# A minibinder on the loops of a DUF1697 protein

The starting design was a 73-residue minibinder with three helices and an extended N-terminal tail. The tail lay along a strand of the target, a DUF1697 domain-containing protein from Solimicrobium silvestre, while the first two helices met a cluster of its loops.

Target sequence: MKTWIALLRGINVGGRNKLPMKALAAELESLGLSDIKTYIQSGNVVFRGSDTRARNIATSIGAAIHAKFGFEPPVIVISDKDLADAITANPFPESTTEKEGRTLHFFFLDKAPSNIDHDRLESVRRPSERWQVKGTVLYLHTPEGFGDSKLAVQIERIFGVTATARNWRTVCALRDLSVE

Starting design: MIQYSEDMTPEEKEKYDQAEAKQEKANLLFARHYKKLSKEQKKAVKKAEKFLDAGEDIDDYLKLIEKFEKEDQ

Backbone model:
Amino acid sequence: MKTWIALLRGINVGGRNKLPMKALAAELESLGLSDIKTYIQSGNVVFRGSDTRARNIATSIGAAIHAKFGFEPPVIVISDKDLADAITANPFPESTTEKEGRTLHFFFLDKAPSNIDHDRLESVRRPSERWQVKGTVLYLHTPEGFGDSKLAVQIERIFGVTATARNWRTVCALRDLSVE
Amino acid sequence: MIQYSEDMTPEEKEKYDQAEAKQEKANLLFARHYKKLSKEQKKAVKKAEKFLDAGEDIDDYLKLIEKFEKEDQ
């Protein structure tokens, strides 16, 4: 038995893909997952499950949501150790005290980037914005704001990956839930 | 912290119930009014949706939708 984190994308947005967190937890229980805890309504879930491949768990969660609710959100699953390692590896520690954790984002990637479009990256990056890839995690520091950052919205295109972003405040909440 | 678990305290359950009500309000406001938003307002809403995915507060999203409804009246 192992502690896992699932991150869903595109639920409860725009009046679409409605998924109450209690209903999400019930679906995970039906898959045999246990000790399910969610953080806010964005699809952040900590749970216990068998020590198997994270991708298999992610596929099972997506399929269960599709079967029950009629849509299949992208799902990324990482272990509690993966989350702890990602936190430890944060290259921008000074950013963790800025604007209630809203200027630092962890992008959890489906794979390590192999062909980064550096020309596009530099054409959209603000001088104040910093980024670093460590394995399958991309760190983005946006001291002038995430929401109007042209770099932030183009991460998947520039790095050739699929990504799920969470701000530092959410990362901390998931860490706290994962250690009980 | 706004969380759901089977063993929530009464205080945690109240916060959870309030958060689900806010989410449902946002869902209903969007479903009712999205088609009436201008192209620029729809673009701003889509940007705000990325913030919700990234862990931003739903209260900011609700304020944005309510602001745009007032601007269109």

All structures and binding changes here came from a computational model assessing predicted interfaces, and none was measured. Each candidate was made from the best design so far, called the reference, and compared with it. Replacements always refer to the binder.

## The tail and the helices

The first candidate carried S5E, in the tail, and predicted affinity fell sharply. S5 had only grazed the target's I36 and K37, and the variant could not be placed with confidence. Such light contact does not explain the loss.

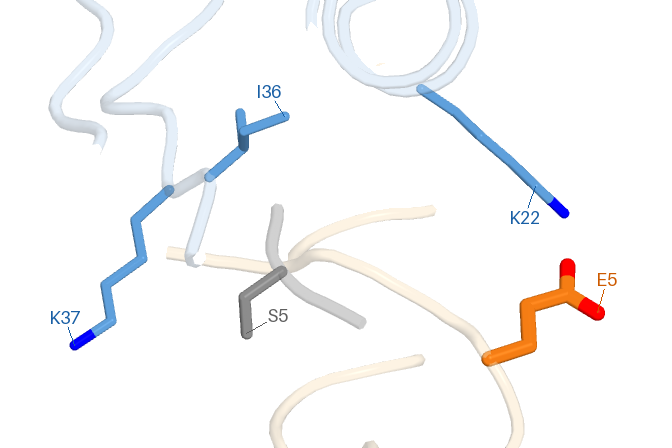
S5E laid onto the reference pose near target K22, I36 and K37, with the old side chain gray, the new one orange and target residues blue. In every panel, a dashed line is a polar contact in that particular model; the text counts only contacts that most of the models share.

With Y61K, in helix 3, the modelled interface deteriorated badly. Y61 had hydrogen-bonded to the backbone of target G14. No reliable pose emerged with lysine, whose flexible chain may be a poor substitute for a hydroxyl held on a rigid ring.

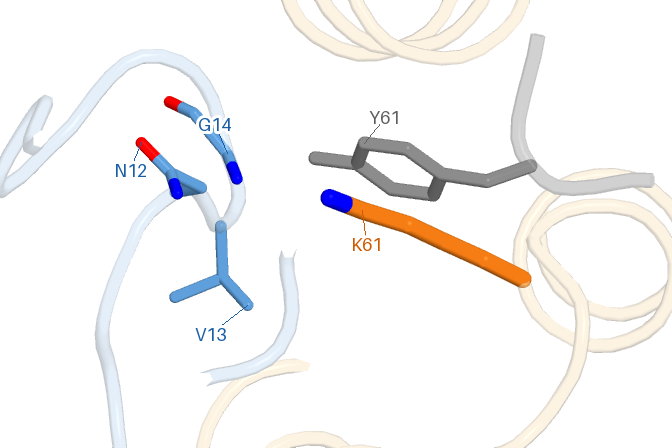
Y61K beside target N12, V13 and G14.

E20Q, in helix 1, brought a large fall in predicted affinity. E20 had packed against target P20 and Q41 and hydrogen-bonded to Q41 and the M21 backbone. Glutamine is nearly the same shape, yet the pose became uncertain, suggesting that the site favors a charged carboxylate with two accepting oxygens.

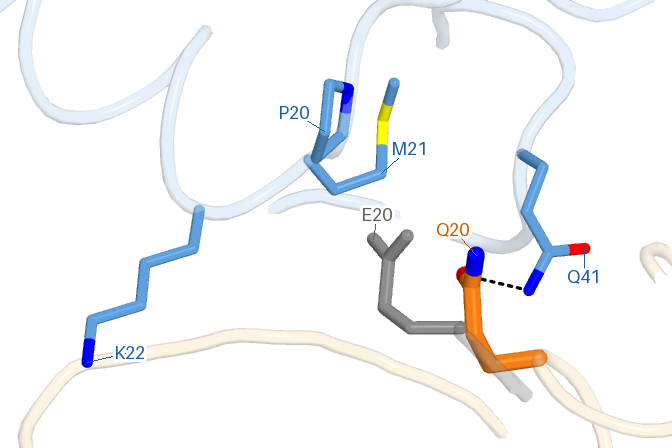
E20Q with target P20, M21, K22 and Q41.

A19H, E20Y and D57G were tried together, and the modelled interface deteriorated severely. Binder A19 had only brushed target Q41, and binder D57 the target's R102 and R169. Losing the E20 carboxylate is a plausible cause, but the three effects cannot be separated and the complex had no dependable pose.

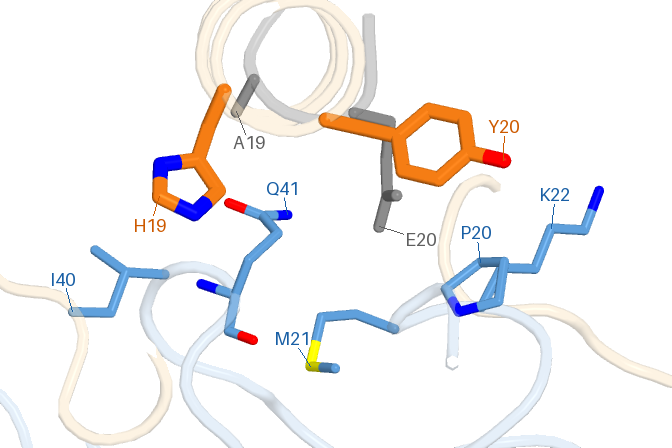
E20Y and A19H laid onto the reference pose near target P20, M21, K22, I40 and Q41.

For Y61I, predicted affinity fell. Isoleucine cannot reproduce tyrosine's hydrogen bond to target G14, and it made no lasting target contact. Binder Y4 gained packing on target T38, but binder I2, E20 and N27 lost packing on target I40, Q41 and K18, respectively. Both replacements at position 61 suggest that tyrosine helps seat the binder.

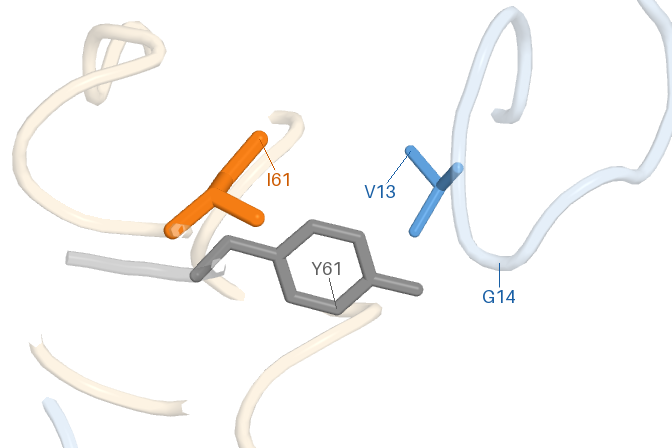
Y61I next to target V13 and G14.

Y16K, in helix 1, sent predicted affinity far down. The tyrosine had rested on target M21 and hydrogen-bonded to the backbone of K22. Lysine left the placement unresolved, perhaps because it removes the ring and brings positive charge close to that target lysine.

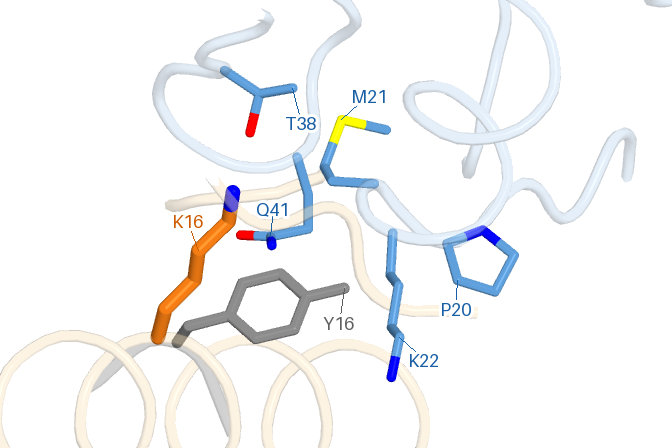
Y16K laid onto the reference pose by target P20, M21, K22, T38 and Q41.

The next candidate combined I2L, A19I and E20D, and its modelled interface deteriorated greatly, with no trustworthy pose. Binder I2 had packed on target I40 and paired with its backbone, while A19 made little contact. Aspartate keeps the charge of E20 but may be too short to reach its partners, although any of the replacements could have contributed.

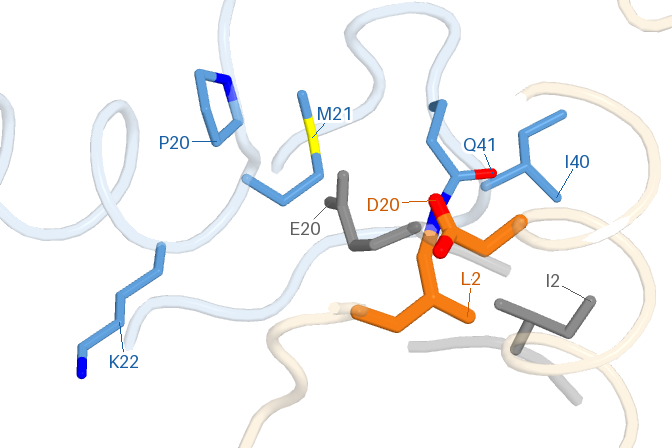
E20D and I2L with target P20, M21, K22, I40 and Q41.

After E24W, in helix 1, predicted affinity fell steeply. E24 had made only glancing contact with target K18, and the variant's position was uncertain. A bulky neutral ring might suit this positively charged loop poorly, but the contacts leave the cause open.

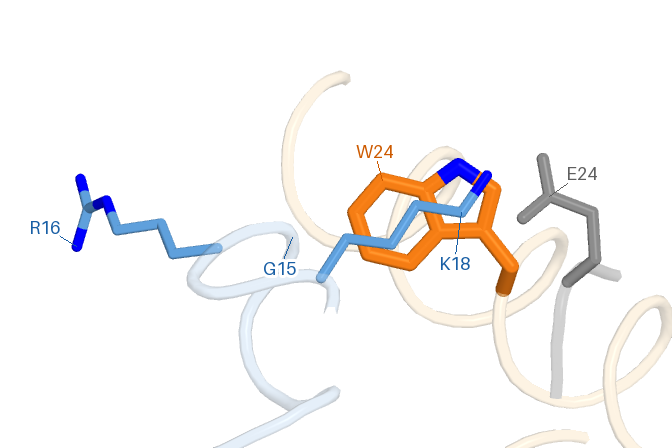
E24W near target G15, R16 and K18.

## The strand edge and the loops around it

Y4W, A19T and Q23N came as a set, and the modelled interface deteriorated heavily. Binder Y4 had packed on target K22 and A25 and hydrogen-bonded to T38 through the backbone. Binder Q23 had packed on target N12 and Q41 and bonded to the N12 backbone, while A19 was peripheral. A larger ring or a shorter amide could upset that fit, but with no convincing pose and three changes, neither can be singled out.

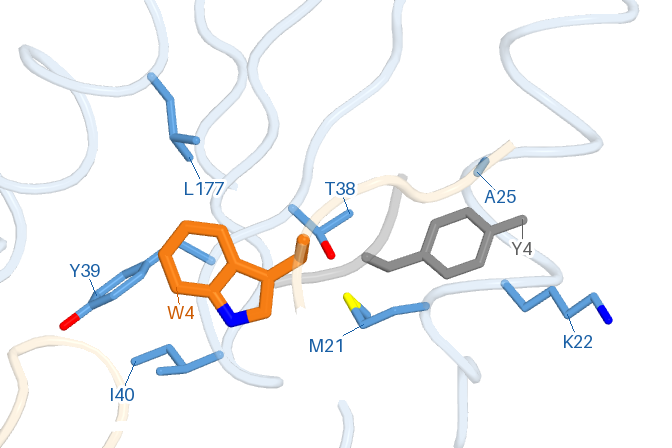
Y4W among target M21, K22, A25, T38, Y39, I40 and L177.

With Q3M, in the tail, predicted affinity rose. Glutamine had scarcely touched target T38 and L177, whereas methionine packed against K37. Its flexible, nonpolar side chain probably suits the hydrocarbon stem of that lysine. This candidate became the reference.

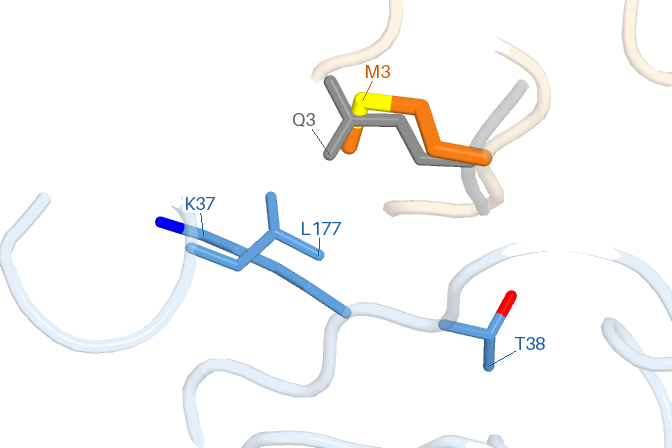
Q3M beside target K37, T38 and L177.

F30L, D53L and E56D were added together, and the modelled interface deteriorated sharply. In helix 1, L30 packed on target G14 as phenylalanine had. In helix 2, L53 packed on target R9 and G10 and kept its backbone bond to R166, but lost aspartate's hydrogen bond to the G10 backbone. In the following loop, D56 traded a salt bridge with target R102 for one with R169, and bonded to Y39.

Elsewhere, binder E20 and K47 lost hydrogen bonds to the backbones of target M21 and G147. The new contacts apparently did not make up for the lost ones, though no single replacement can be blamed.

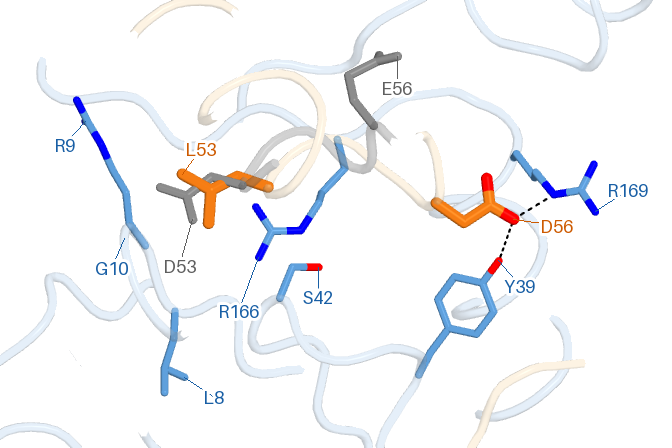
D53L and E56D with target L8, R9, G10, Y39, S42, R166 and R169.

Y4E, in the tail, caused a large fall in predicted affinity, and no pose was well supported. Glutamate could in principle keep the backbone bonds to target T38, so the likelier problem is losing the ring that covered target K22 and A25. Added negative charge near target E29 may also matter.

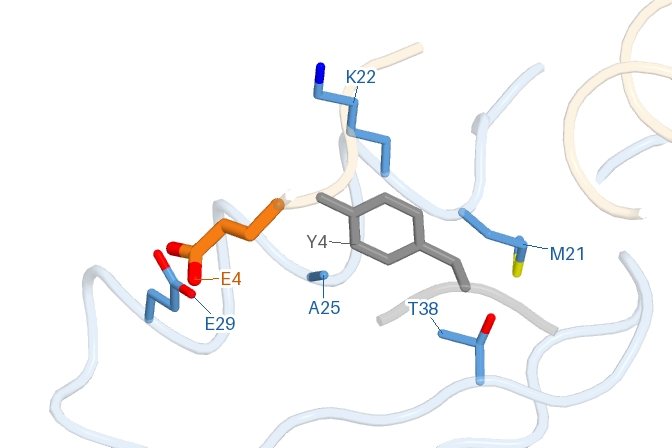
Y4E laid onto the reference pose near target M21, K22, A25, E29 and T38.

## Helix 2 and the surrounding interface

With L37M, K50R and D57E together, predicted affinity rose substantially. Binder position 37 had no persistent target contact before or after. In helix 2, K50 had hydrogen-bonded to the backbone of target V153, while R50 packed on V153 and bonded to the G147 backbone. Arginine's long reach and broad, hydrogen-donating tip may suit this loop. The longer acid at position 57 moved its salt bridge from target R102 to R169.

Binder M3, K47 and G55 also gained contacts with target L177, D148 and T170, respectively, while binder K47, D53 and A54 lost contacts with target G147, R9 and A165. The credit belongs to the set, and all three replacements entered the reference.

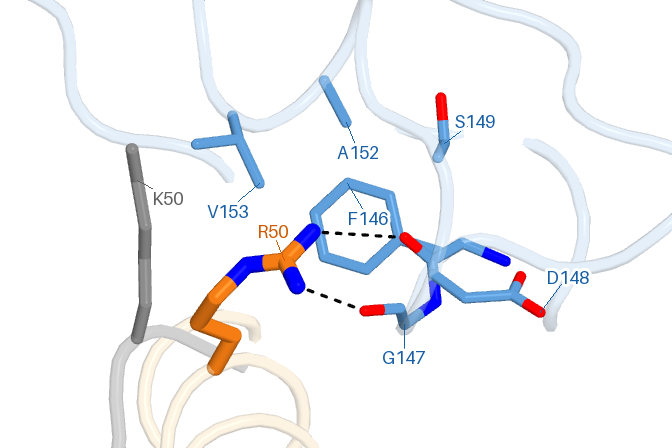
K50R against target F146, G147, D148, S149, A152 and V153.

Another candidate joined Y4N, E20I and K47L, and predicted affinity fell a long way. It removed the binder's Y4 ring and E20 carboxylate, and changed K47, which had packed on target G147 and D148. No credible pose remained. The loss fits earlier results at positions 4 and 20, so it says little about leucine at 47.

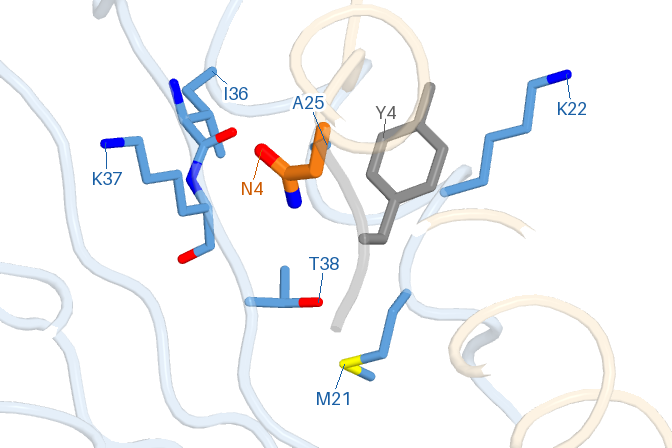
Y4N laid onto the reference pose by target M21, K22, A25, I36, K37 and T38.

For E49Y, in helix 2, the modelled interface deteriorated. In this reference, E49 only skimmed target V13, G14 and R16, and tyrosine packed on V13. The extra packing does not explain the decline, though an acid near target R16 may have been worth more.

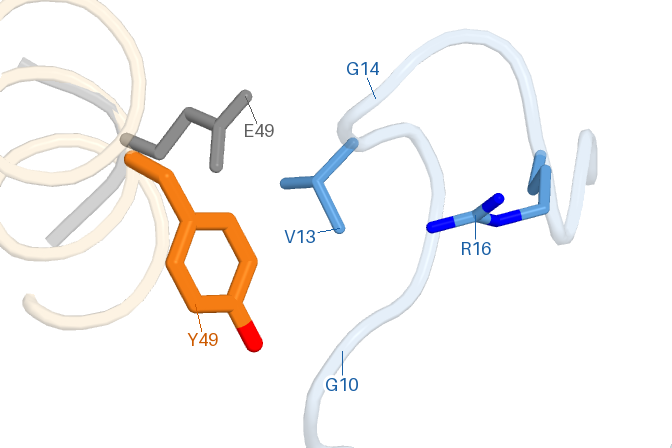
E49Y near target G10, V13, G14 and R16.

F51E also lay in helix 2, and with it the modelled interface improved. Glutamate kept phenylalanine's packing on target F146 and G147 and added a hydrogen bond to the G147 backbone, which probably rewards a side chain able to accept one. Binder K47 gained a salt bridge with target D148, while binder E56 lost its hydrogen bond to target N167. This candidate became the reference.

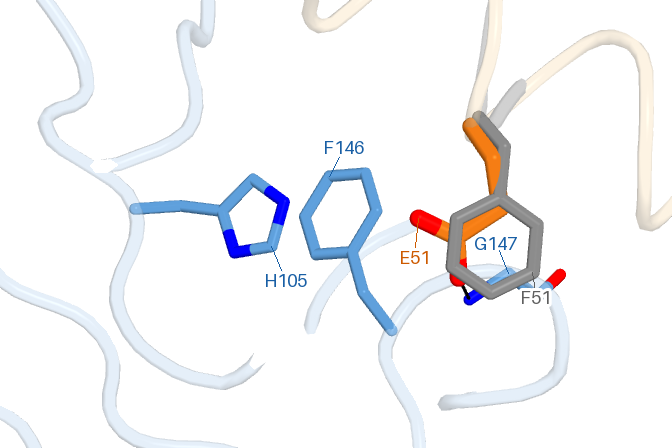
F51E with target H105, F146 and G147.

## The whole interface

The best design carried Q3M, L37M, K50R, F51E and D57E. Its predicted affinity was far above that of the starting design, and its interface was modelled with confidence.

Final design: MIMYSEDMTPEEKEKYDQAEAKQEKANLLFARHYKKMSKEQKKAVKKAERELDAGEEIDDYLKLIEKFEKEDQ

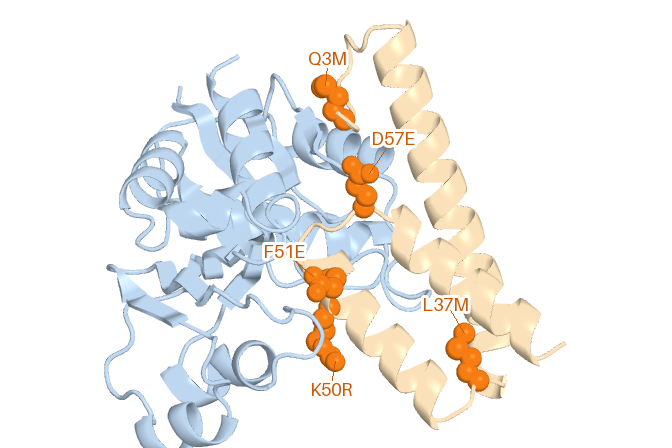
The final complex, with the target pale blue, the binder pale orange and side chains that differ from the start as orange spheres.

The predictions favor a tail whose backbone pairs with target T38 and I40, with methionine at binder position 3 for nonpolar packing and tyrosine at 4 to cover target K22 and A25. They favor tyrosine at 16 and glutamate at 20, which pack against the target's P20–K22 stretch and bond to its backbone. Tyrosine was also preferred at 61, although it had no steady target contact in the final model.

At the target's F146–D148 loop, the models favor side chains that both pack and hydrogen-bond: glutamate at binder position 51 and, on evidence from a combined change, arginine at 50. Binder K47, D53 and E56 supplied further polar contacts with target D148, G10 and R102.

The predictions argue against removing the tyrosines or changing E20, even to glutamine. They also disfavor glutamate at 5, tryptophan at 24 and tyrosine at 49, so a lightly touching position should not be assumed free to change.